The target is a DUF2857 family protein from Vibrio parahaemolyticus: MQEAERLKKEVCFAVYSRFAQMASSGEEKVLKGAGMSDFLITRLAHMSLKEMNTQSLRRVSAIDMDGVIETLFSEVFEMPDEWREFLTHGATNKMMKHYFGARPADCQYCRGELNISVSFRGRAIGHKKHSEVCESLHKVLKDVDDFRTLSSDVLLAIAKEHQVSLGALWNQFEKWERVNEQEKNPA

The starting design is a 64-residue minibinder with three helices: SKEEYKEALKLAKELLRKARAKGDEEGILTAIKAFLDTYIANGDNEKVIKFGINFLKKSFKELE

Folding the sequences together gives this model.
């Protein structure tokens, strides 16, 4: 059994088990208040352990993972220190998604909370700093095939040291990638 | 305790965030289970119900 399918089954079973306990222990009013039908509450109250296990296995493919993740995020969201650091140093939505799984809406909300202006989204490394910054970038790429595998801490340290935006660093990596492809396949 | 509850939620949030960044479905599910277990252990029935309805929403319709 794949580990992901096993974990989905475990979560489903825990939910069914807890709901069955609520439905059978006099807490059915709370379930109804949350929008659950009387039919479903009655069905849950009479589910056997065998039926719970069967339903958990059958429902693995019907799980709304994205909806659950969005609900958990919005209800317990505290801006992580890593998000604050990245956004403050000019990380793009692409970088936030890549490193932290952040949605564009989350990034926009956080930028508003941090008072980050549009002008901080510089796309290029300044001329005076270019040589020093590129030297730092080359050092971290020494043993790395794909810049996308670099840790967030490494990129943040470079951005802080040279006072350049993370977006500018990411654009520089992408530029080198495009140039390397052109050199391999010149027209 | 309330302090233990807050700490468990903090750890679950960190796990979810890191797993999402990597696209680690197993890690995401582990984090989701940790949230549910924490809500159950703290007796937070409102969060358990909201979690379960959202998690199984399409599945519940098929039971009816």
């Amino acid at each position: 059994m794949q580990e992901a399918e096993r974990l989905k089954k475990e979560v489903c079973f825990a939910v069914y088990s807890r709901f069955a306990q609520m439905a059978s222990s006099g807490e059915e009013k709370v379930l109804k208040g949350a929008g659950m039908s009387d039919f479903l509450i009655t069905r849950l109250a009479h589910m056997s352990l065998k039926e719970m296990n069967t339903q958990s296995l059958r429902r693995v493919s019907a799980i709304d993972m994205d909806g659950v993740i969005e609900t958990l995020f919005s209800e317990v969201f505290e801006m992580p220190d890593e998000w604050r650091e990245f956004l403050t140093h000019g990380a793009t939505n692409k970088m936030m998604k890549h490193y932290f799984g952040a949605r564009p809406a989350d990034c926009q909300y956080c930028r508003g909370e941090l008072n980050i202006s549009v002008s901080f989204r510089g796309r290029a490394i300044g001329h005076k700093k270019h040589s020093e910054v590129c030297e730092s970038l080359h050092k971290v790429l020494k043993d790395v095939d794909d810049f996308r595998t670099l840790s967030s801490d490494v990129l943040l340290a470079i951005a802080k040291e040279h006072q350049v935006s993370l977006g500018a660093l990411w654009n520089q990596f992408e530029k080198w990638e495009r140039v390397n492809e052109q050199e391999k396949n010149p027209a | 305790s309330k302090e233990e509850y807050k700490e468990a939620l903090k750890l679950a949030k960190e796990l979810l965030r890191k797993a999402r960044a990597k696209g680690d479905e197993e890690g995401i599910l582990t984090a989701i289970k940790a949230f549910l277990d924490t809500y159950i252990a703290n007796g937070d029935n409102e969060k358990v119900i909201k979690f379960g309805i959202n998690f199984l929403k399409k599945s519940f319709k098929e039971l009816e």

The site is mostly helical. Its nonpolar middle includes target V11, C12, V15 and V68. To one side lie target Y16, F19, M22 and L40, to the other M65, I69 and L72, with charged residues such as K8, R18, R59 and E75 around the edges. All structures and binding effects here are model predictions, and experiments could show something different.

The first design carries the binder swaps L16I/A21P/V48K/F55I and ends up with worse predicted binding than the start. In helix 3, binder F55 rests against target V11, C12, I63 and V68; the smaller isoleucine picks up V15 but lets go of C12 and I63. Binder K48 also loses the valine's packing against target R18 and M22. Either loss could outweigh binder I16's added contact with target I69. The start remains the current lead.

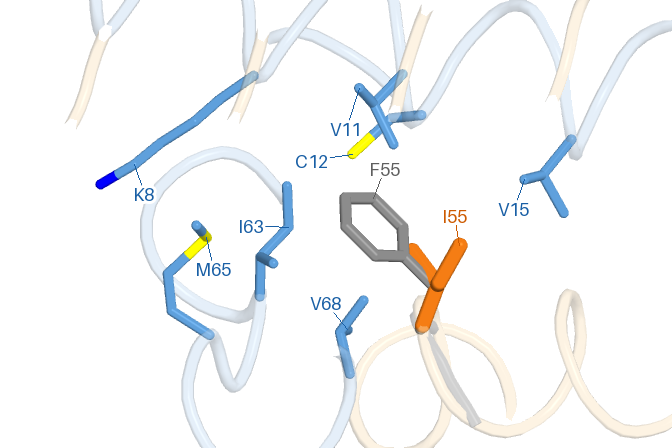
F55I is shown near target V11, C12, I63 and V68, with the old side chain gray, the new one orange and target residues blue. Throughout, dashed lines are the polar contacts of just the one model drawn; the text goes by what most predictions agree on, which may be fewer bonds.

Against the current lead, N45D/I49Y/N54T/L63E is predicted to lose on binding. Binder N45 hydrogen-bonds to target R18 and E27, whereas aspartate forms a salt bridge with R18 but puts a like charge beside E27. A neutral amide may suit this mixed pair better. Binder Y49 also gives up target M22 and V30, and binder E63 keeps none of the leucine's contacts.

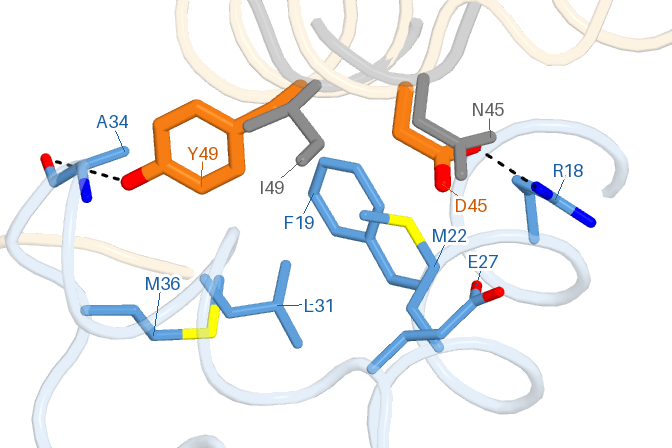
I49Y and N45D appear with target R18, F19, M22 and E27.

Adding L36F/I49F to the binder is expected to make binding weaker. Binder F36 keeps target A14 and V15 and reaches R18, while binder F49 shifts from target M22 and V30 toward A34 and M36. Tyrosine left the same residues, which suggests that a ring fits this patch less well than a branched aliphatic side chain.

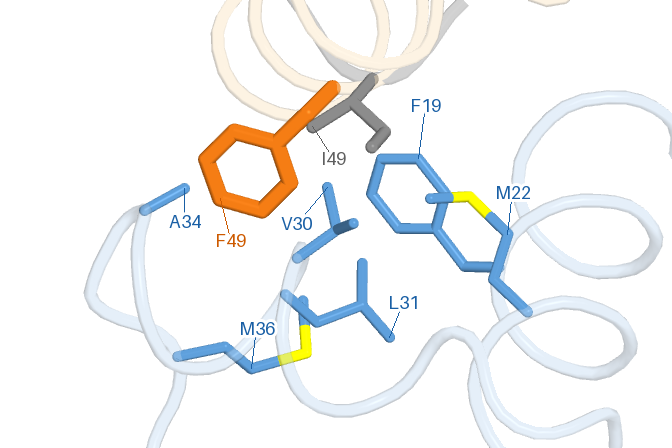
I49F is shown among target F19, M22, V30 and M36.

Once L29E/N45Y is made, the binder is predicted to grip the target far more loosely than the current lead does. The complex cannot be placed reliably, so only the old contacts offer clues. Binder L29 lies against target A4, L7, K8 and M65, largely nonpolar packing that glutamate would probably disrupt. Tyrosine may also be too large to reproduce binder N45's hydrogen bonds.

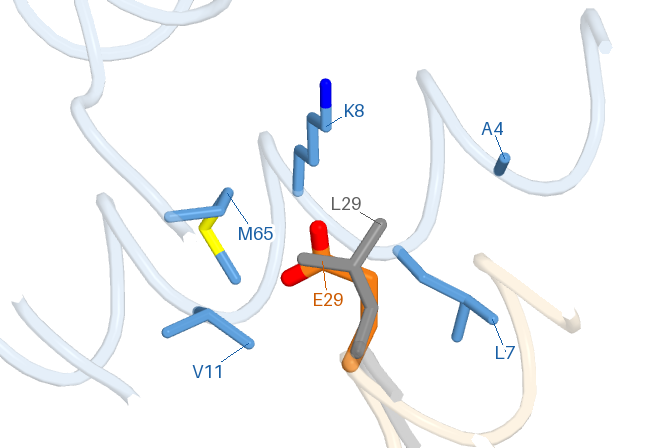
L29E is drawn with target A4, L7, K8 and M65.

L56A/E64T disfavors complex formation in the model. Binder L56 covers target C12, V15 and Y16, and alanine makes no lasting contact there, presumably because it is too short. At the binder's tail, T64 loses the glutamate's hydrogen bond to target S37 and its contact with F39.

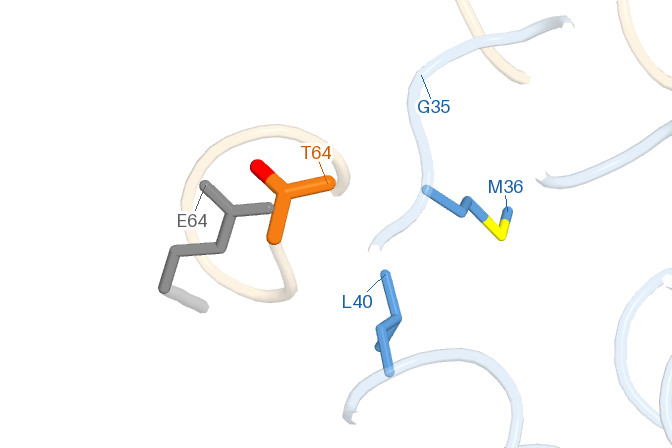
E64T appears near target G35, M36 and L40, with the old binder overlaid on the new pose.

With R20I/K33F/N54K/L63Y, predicted binding ends up worse. Binder I20 no longer reaches target I69, and binder K54 trades a hydrogen bond with target T71 for packing against G67 and V68. Binder Y63 hydrogen-bonds to target Q55 but leaves Y16 and L40. The cost could lie at any of these positions.

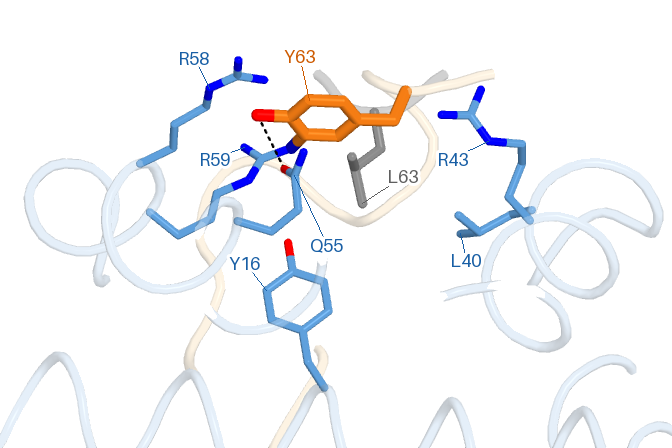
L63Y is shown beside target Y16, L40, R43 and Q55.

Compared with the current lead, R20M/I49D is expected to lose heavily on binding. Binder M20 keeps target I69 and removes a like charge near R103, which looks harmless. Binder D49 gains a salt bridge to target R18 but abandons F19, V30 and L31. The ion pair probably cannot repay the loss of that hydrophobic packing.

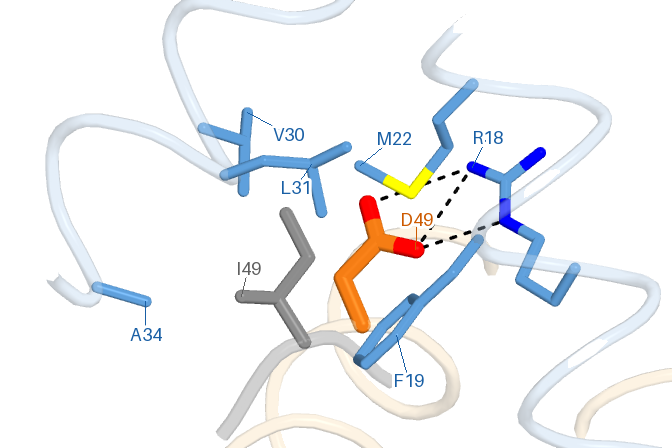
I49D appears with target R18, F19, M22, V30 and L31.

Introducing R20V/L29Y/K50Y/E64D is predicted to weaken binding. Binder Y29 holds target L7, K8 and M65 but loses A4, and binder Y50 exchanges a salt bridge with target E75 for contact with T71. Nearby binder E26 and I28 shed contacts too, perhaps because the bulkier residue at 29 nudges helix 2.

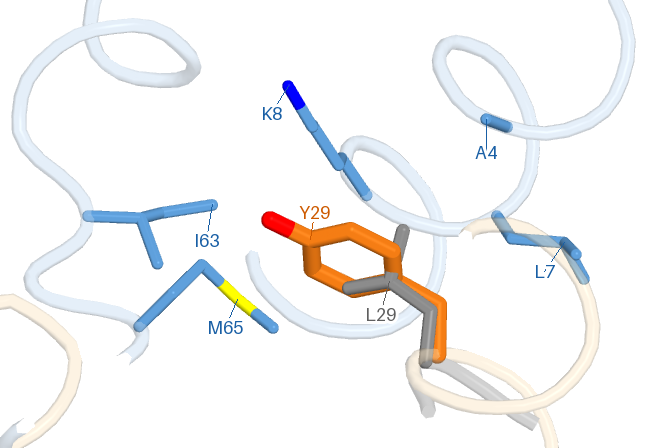
L29Y is drawn against target A4, L7, K8 and M65.

Once N54K/F60I is made, the modelled binder grips the target more tightly than the current lead does. Binder K54 lies along target V68 and T71, presumably using the hydrocarbon part of its side chain. Binder I60 keeps target F19 and L40, and its backbone hydrogen-bonds to Y16. Binder L56 gains target F19, and binder S59 gains backbone hydrogen bonds to target Y16 and Q55, suggesting a better seated tail. Neither swap can be credited alone, and both pass into the new lead.

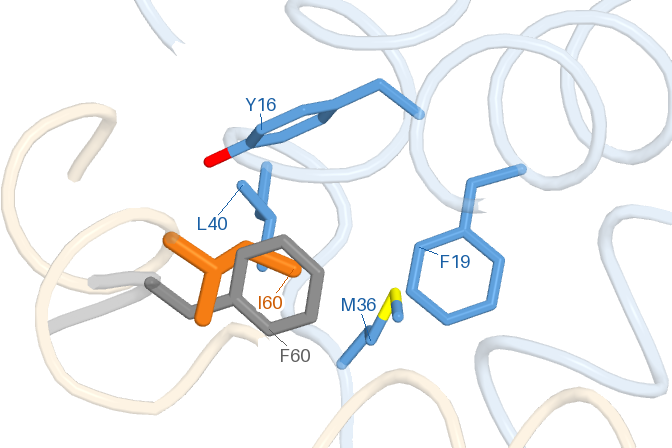
F60I is shown with target Y16, F19, M36 and L40.

E25I/K33F/L36Y/E64T is computed to strongly disfavor complex formation. Binder I25 cannot keep the glutamate's salt bridge to target K8 and only grazes A4. Binder F33 and Y36 still meet the target helix bearing V11, A14 and V15, though their rings may crowd it. Binder S59 also loses its hydrogen bonding to target Q55.

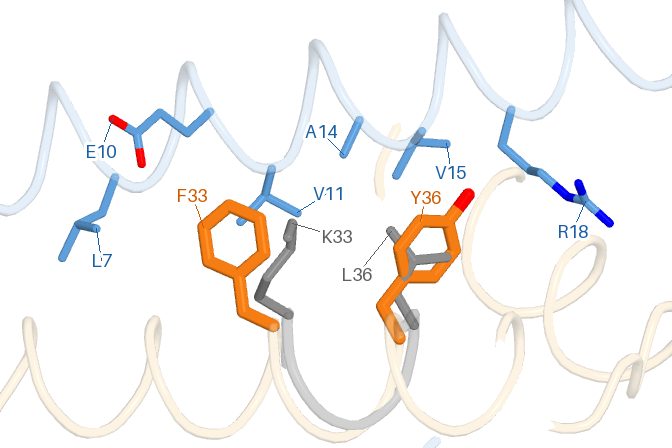
L36Y and K33F appear beside target E10, V11, A14 and V15.

As for I28V/Y39T/I40S/E64K, the design ends up with far worse predicted binding. The smaller binder V28 and S40 still touch target I69 and R18 respectively, and binder Y39 had only a faint contact to lose. Farther off, binder R20 loses a salt bridge that the current lead makes with target D106, and the tail rearranges. These scattered changes do not clearly explain so large a drop.

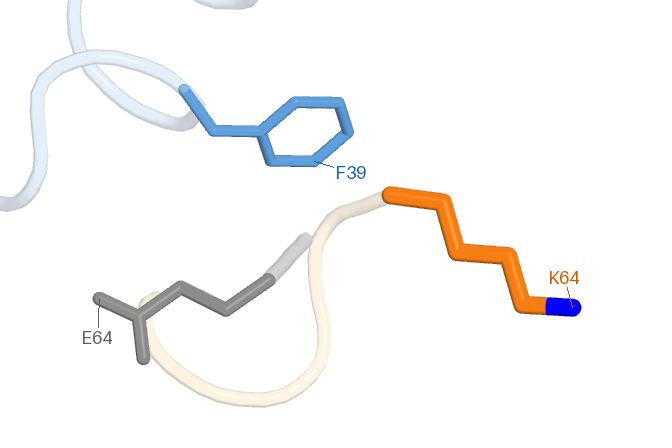
E64K is shown near target F39, with the old binder superposed on the new pose.

Against the current lead, R20V/G52L/F55K/L63I loses by a wide margin in predicted binding, and no dependable pose emerges. Lysine at binder 55 would put a charge among target V11, C12, I63 and V68. Binder G52 sits close to target V15 and F19, where leucine may lack room. Both are plausible causes, judged from the old structure alone.

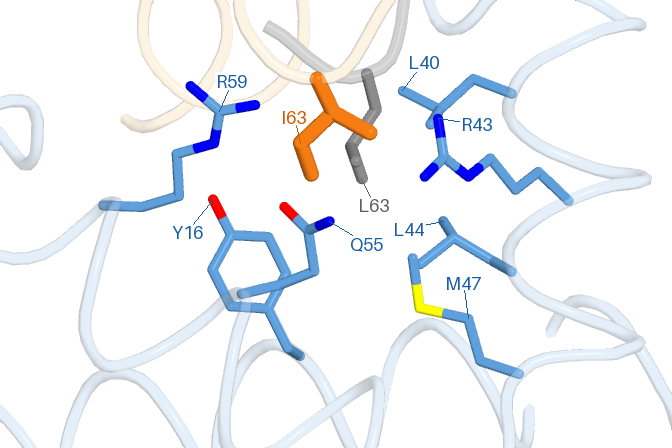
L63I is drawn with target Y16, L40, R43 and L44.

Adding E26V/L56R is expected to make binding much weaker. Binder V26 loses target L7. Binder R56 retains only target V15 from a patch that also included C12, Y16 and F19. Together with the earlier alanine design, this suggests that position 56 needs both enough bulk and a nonpolar side chain.

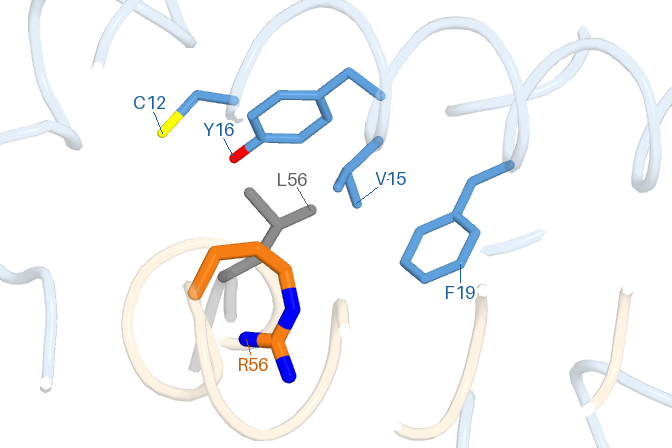
L56R appears among target C12, V15, Y16 and F19.

With N45V/F55M in place, the predicted grip is much looser than the current lead's. Binder V45 still touches target M22, but its side chain cannot hydrogen-bond to R18 or E27. Binder M55 keeps most of the phenylalanine's partners and gains a backbone hydrogen bond with target D64, yet loses C12, as isoleucine did. A flexible chain may fill this pocket less well than a flat ring.

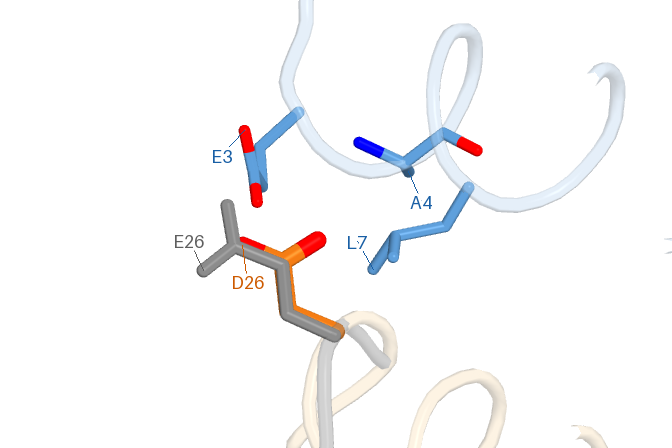
F55M is shown with target V11, C12, I63, D64 and V68.

E25F/F55Y strongly disfavors complex formation in the model. Binder F25 gains packing against target K8 and M65 but forfeits the salt bridge to K8. Binder Y55 leaves target C12 for M65, possibly because its hydroxyl is hard to accommodate in the nonpolar pocket.

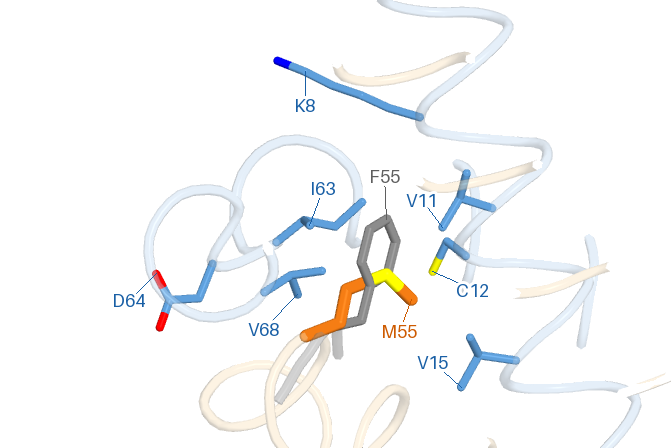
F55M is shown with target V11, C12, I63, D64 and V68.



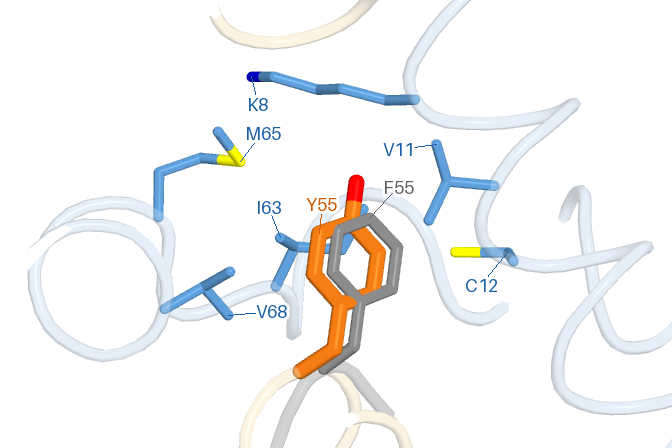
F55Y is drawn among target V11, C12, I63, M65 and V68.

As for I32L/I53E/S59P/I60F, the binder ends up with better predicted binding. The restored binder F60 spreads across target Y16, F19, M36, L40 and L44, more widely than at the start, and binder L56 gains a backbone hydrogen bond to target R59. Binder L32, E53 and P59 only brush the target, and the serine's hydrogen bonds are gone. Proline may shape the loop so that the ring seats more fully, though no design tests this alone. This becomes the current lead.

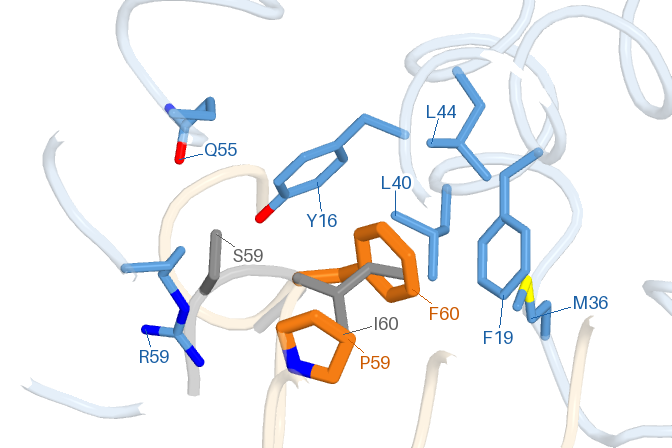
I60F and S59P appear with target Y16, F19, M36, L40, L44 and R59.

Against the current lead, E26V/I49V is predicted to tie on binding, so the lead stays. Binder V49 keeps target F19, M22 and V30 while releasing L31 and A34, which may be the less important part of the patch. Binder V26 again loses target L7. Its tolerance here hints that L56R drove the earlier loss with E26V.

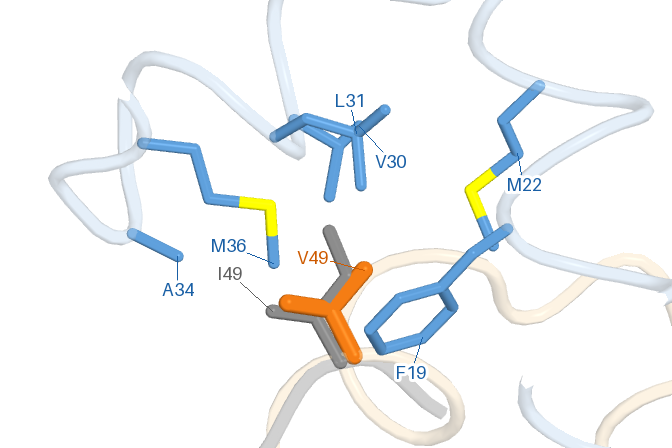
I49V is shown beside target F19, M22, V30, L31 and A34.

The best design overall carries I32L/I53E/N54K/S59P, has a confidently modelled interface, and is predicted to bind far better than the start: SKEEYKEALKLAKELLRKARAKGDEEGILTALKAFLDTYIANGDNEKVIKFGEKFLKKPFKELE

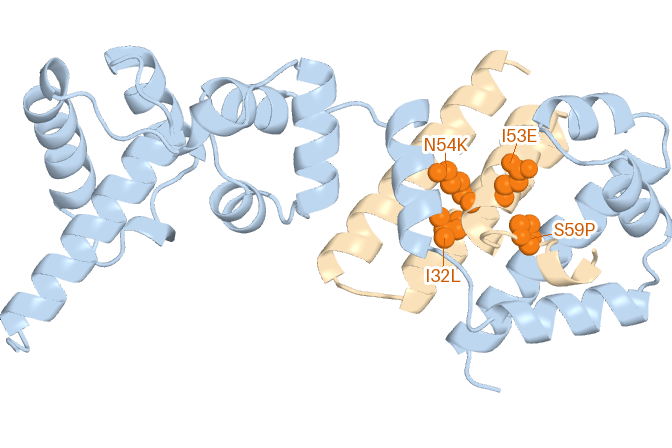
The whole final complex shows the target in pale blue, the binder in pale orange and the side chains that differ from the start as orange spheres.

The predictions favor a binder whose third helix and tail lay well-fitted nonpolar side chains across the site. Since swaps always came in groups, the preferences at single positions are inferences. The binder does best with phenylalanine at 55 against target V11, C12, I63 and V68, leucine at 56 against target C12, V15 and Y16, and isoleucine or valine at 49 against target F19, M22 and V30. Binder position 60 suits a hydrophobic residue facing target F19 and L40, and the best design pairs phenylalanine there with proline at 59. Binder leucines at 29, 36 and 63 extend the nonpolar surface.

At the edges, the favored designs keep binder N45 between target R18 and E27, binder E25 paired with target K8, and binder R20 within reach of target D106. Binder positions 26, 50, 53 and 54 appear more accommodating. The predictions argue against charges at binder 29, 49, 55, 56 and 63, aromatic rings at 29, 36 and 49, shortening L56, and replacing F55, even with a residue as similar as tyrosine.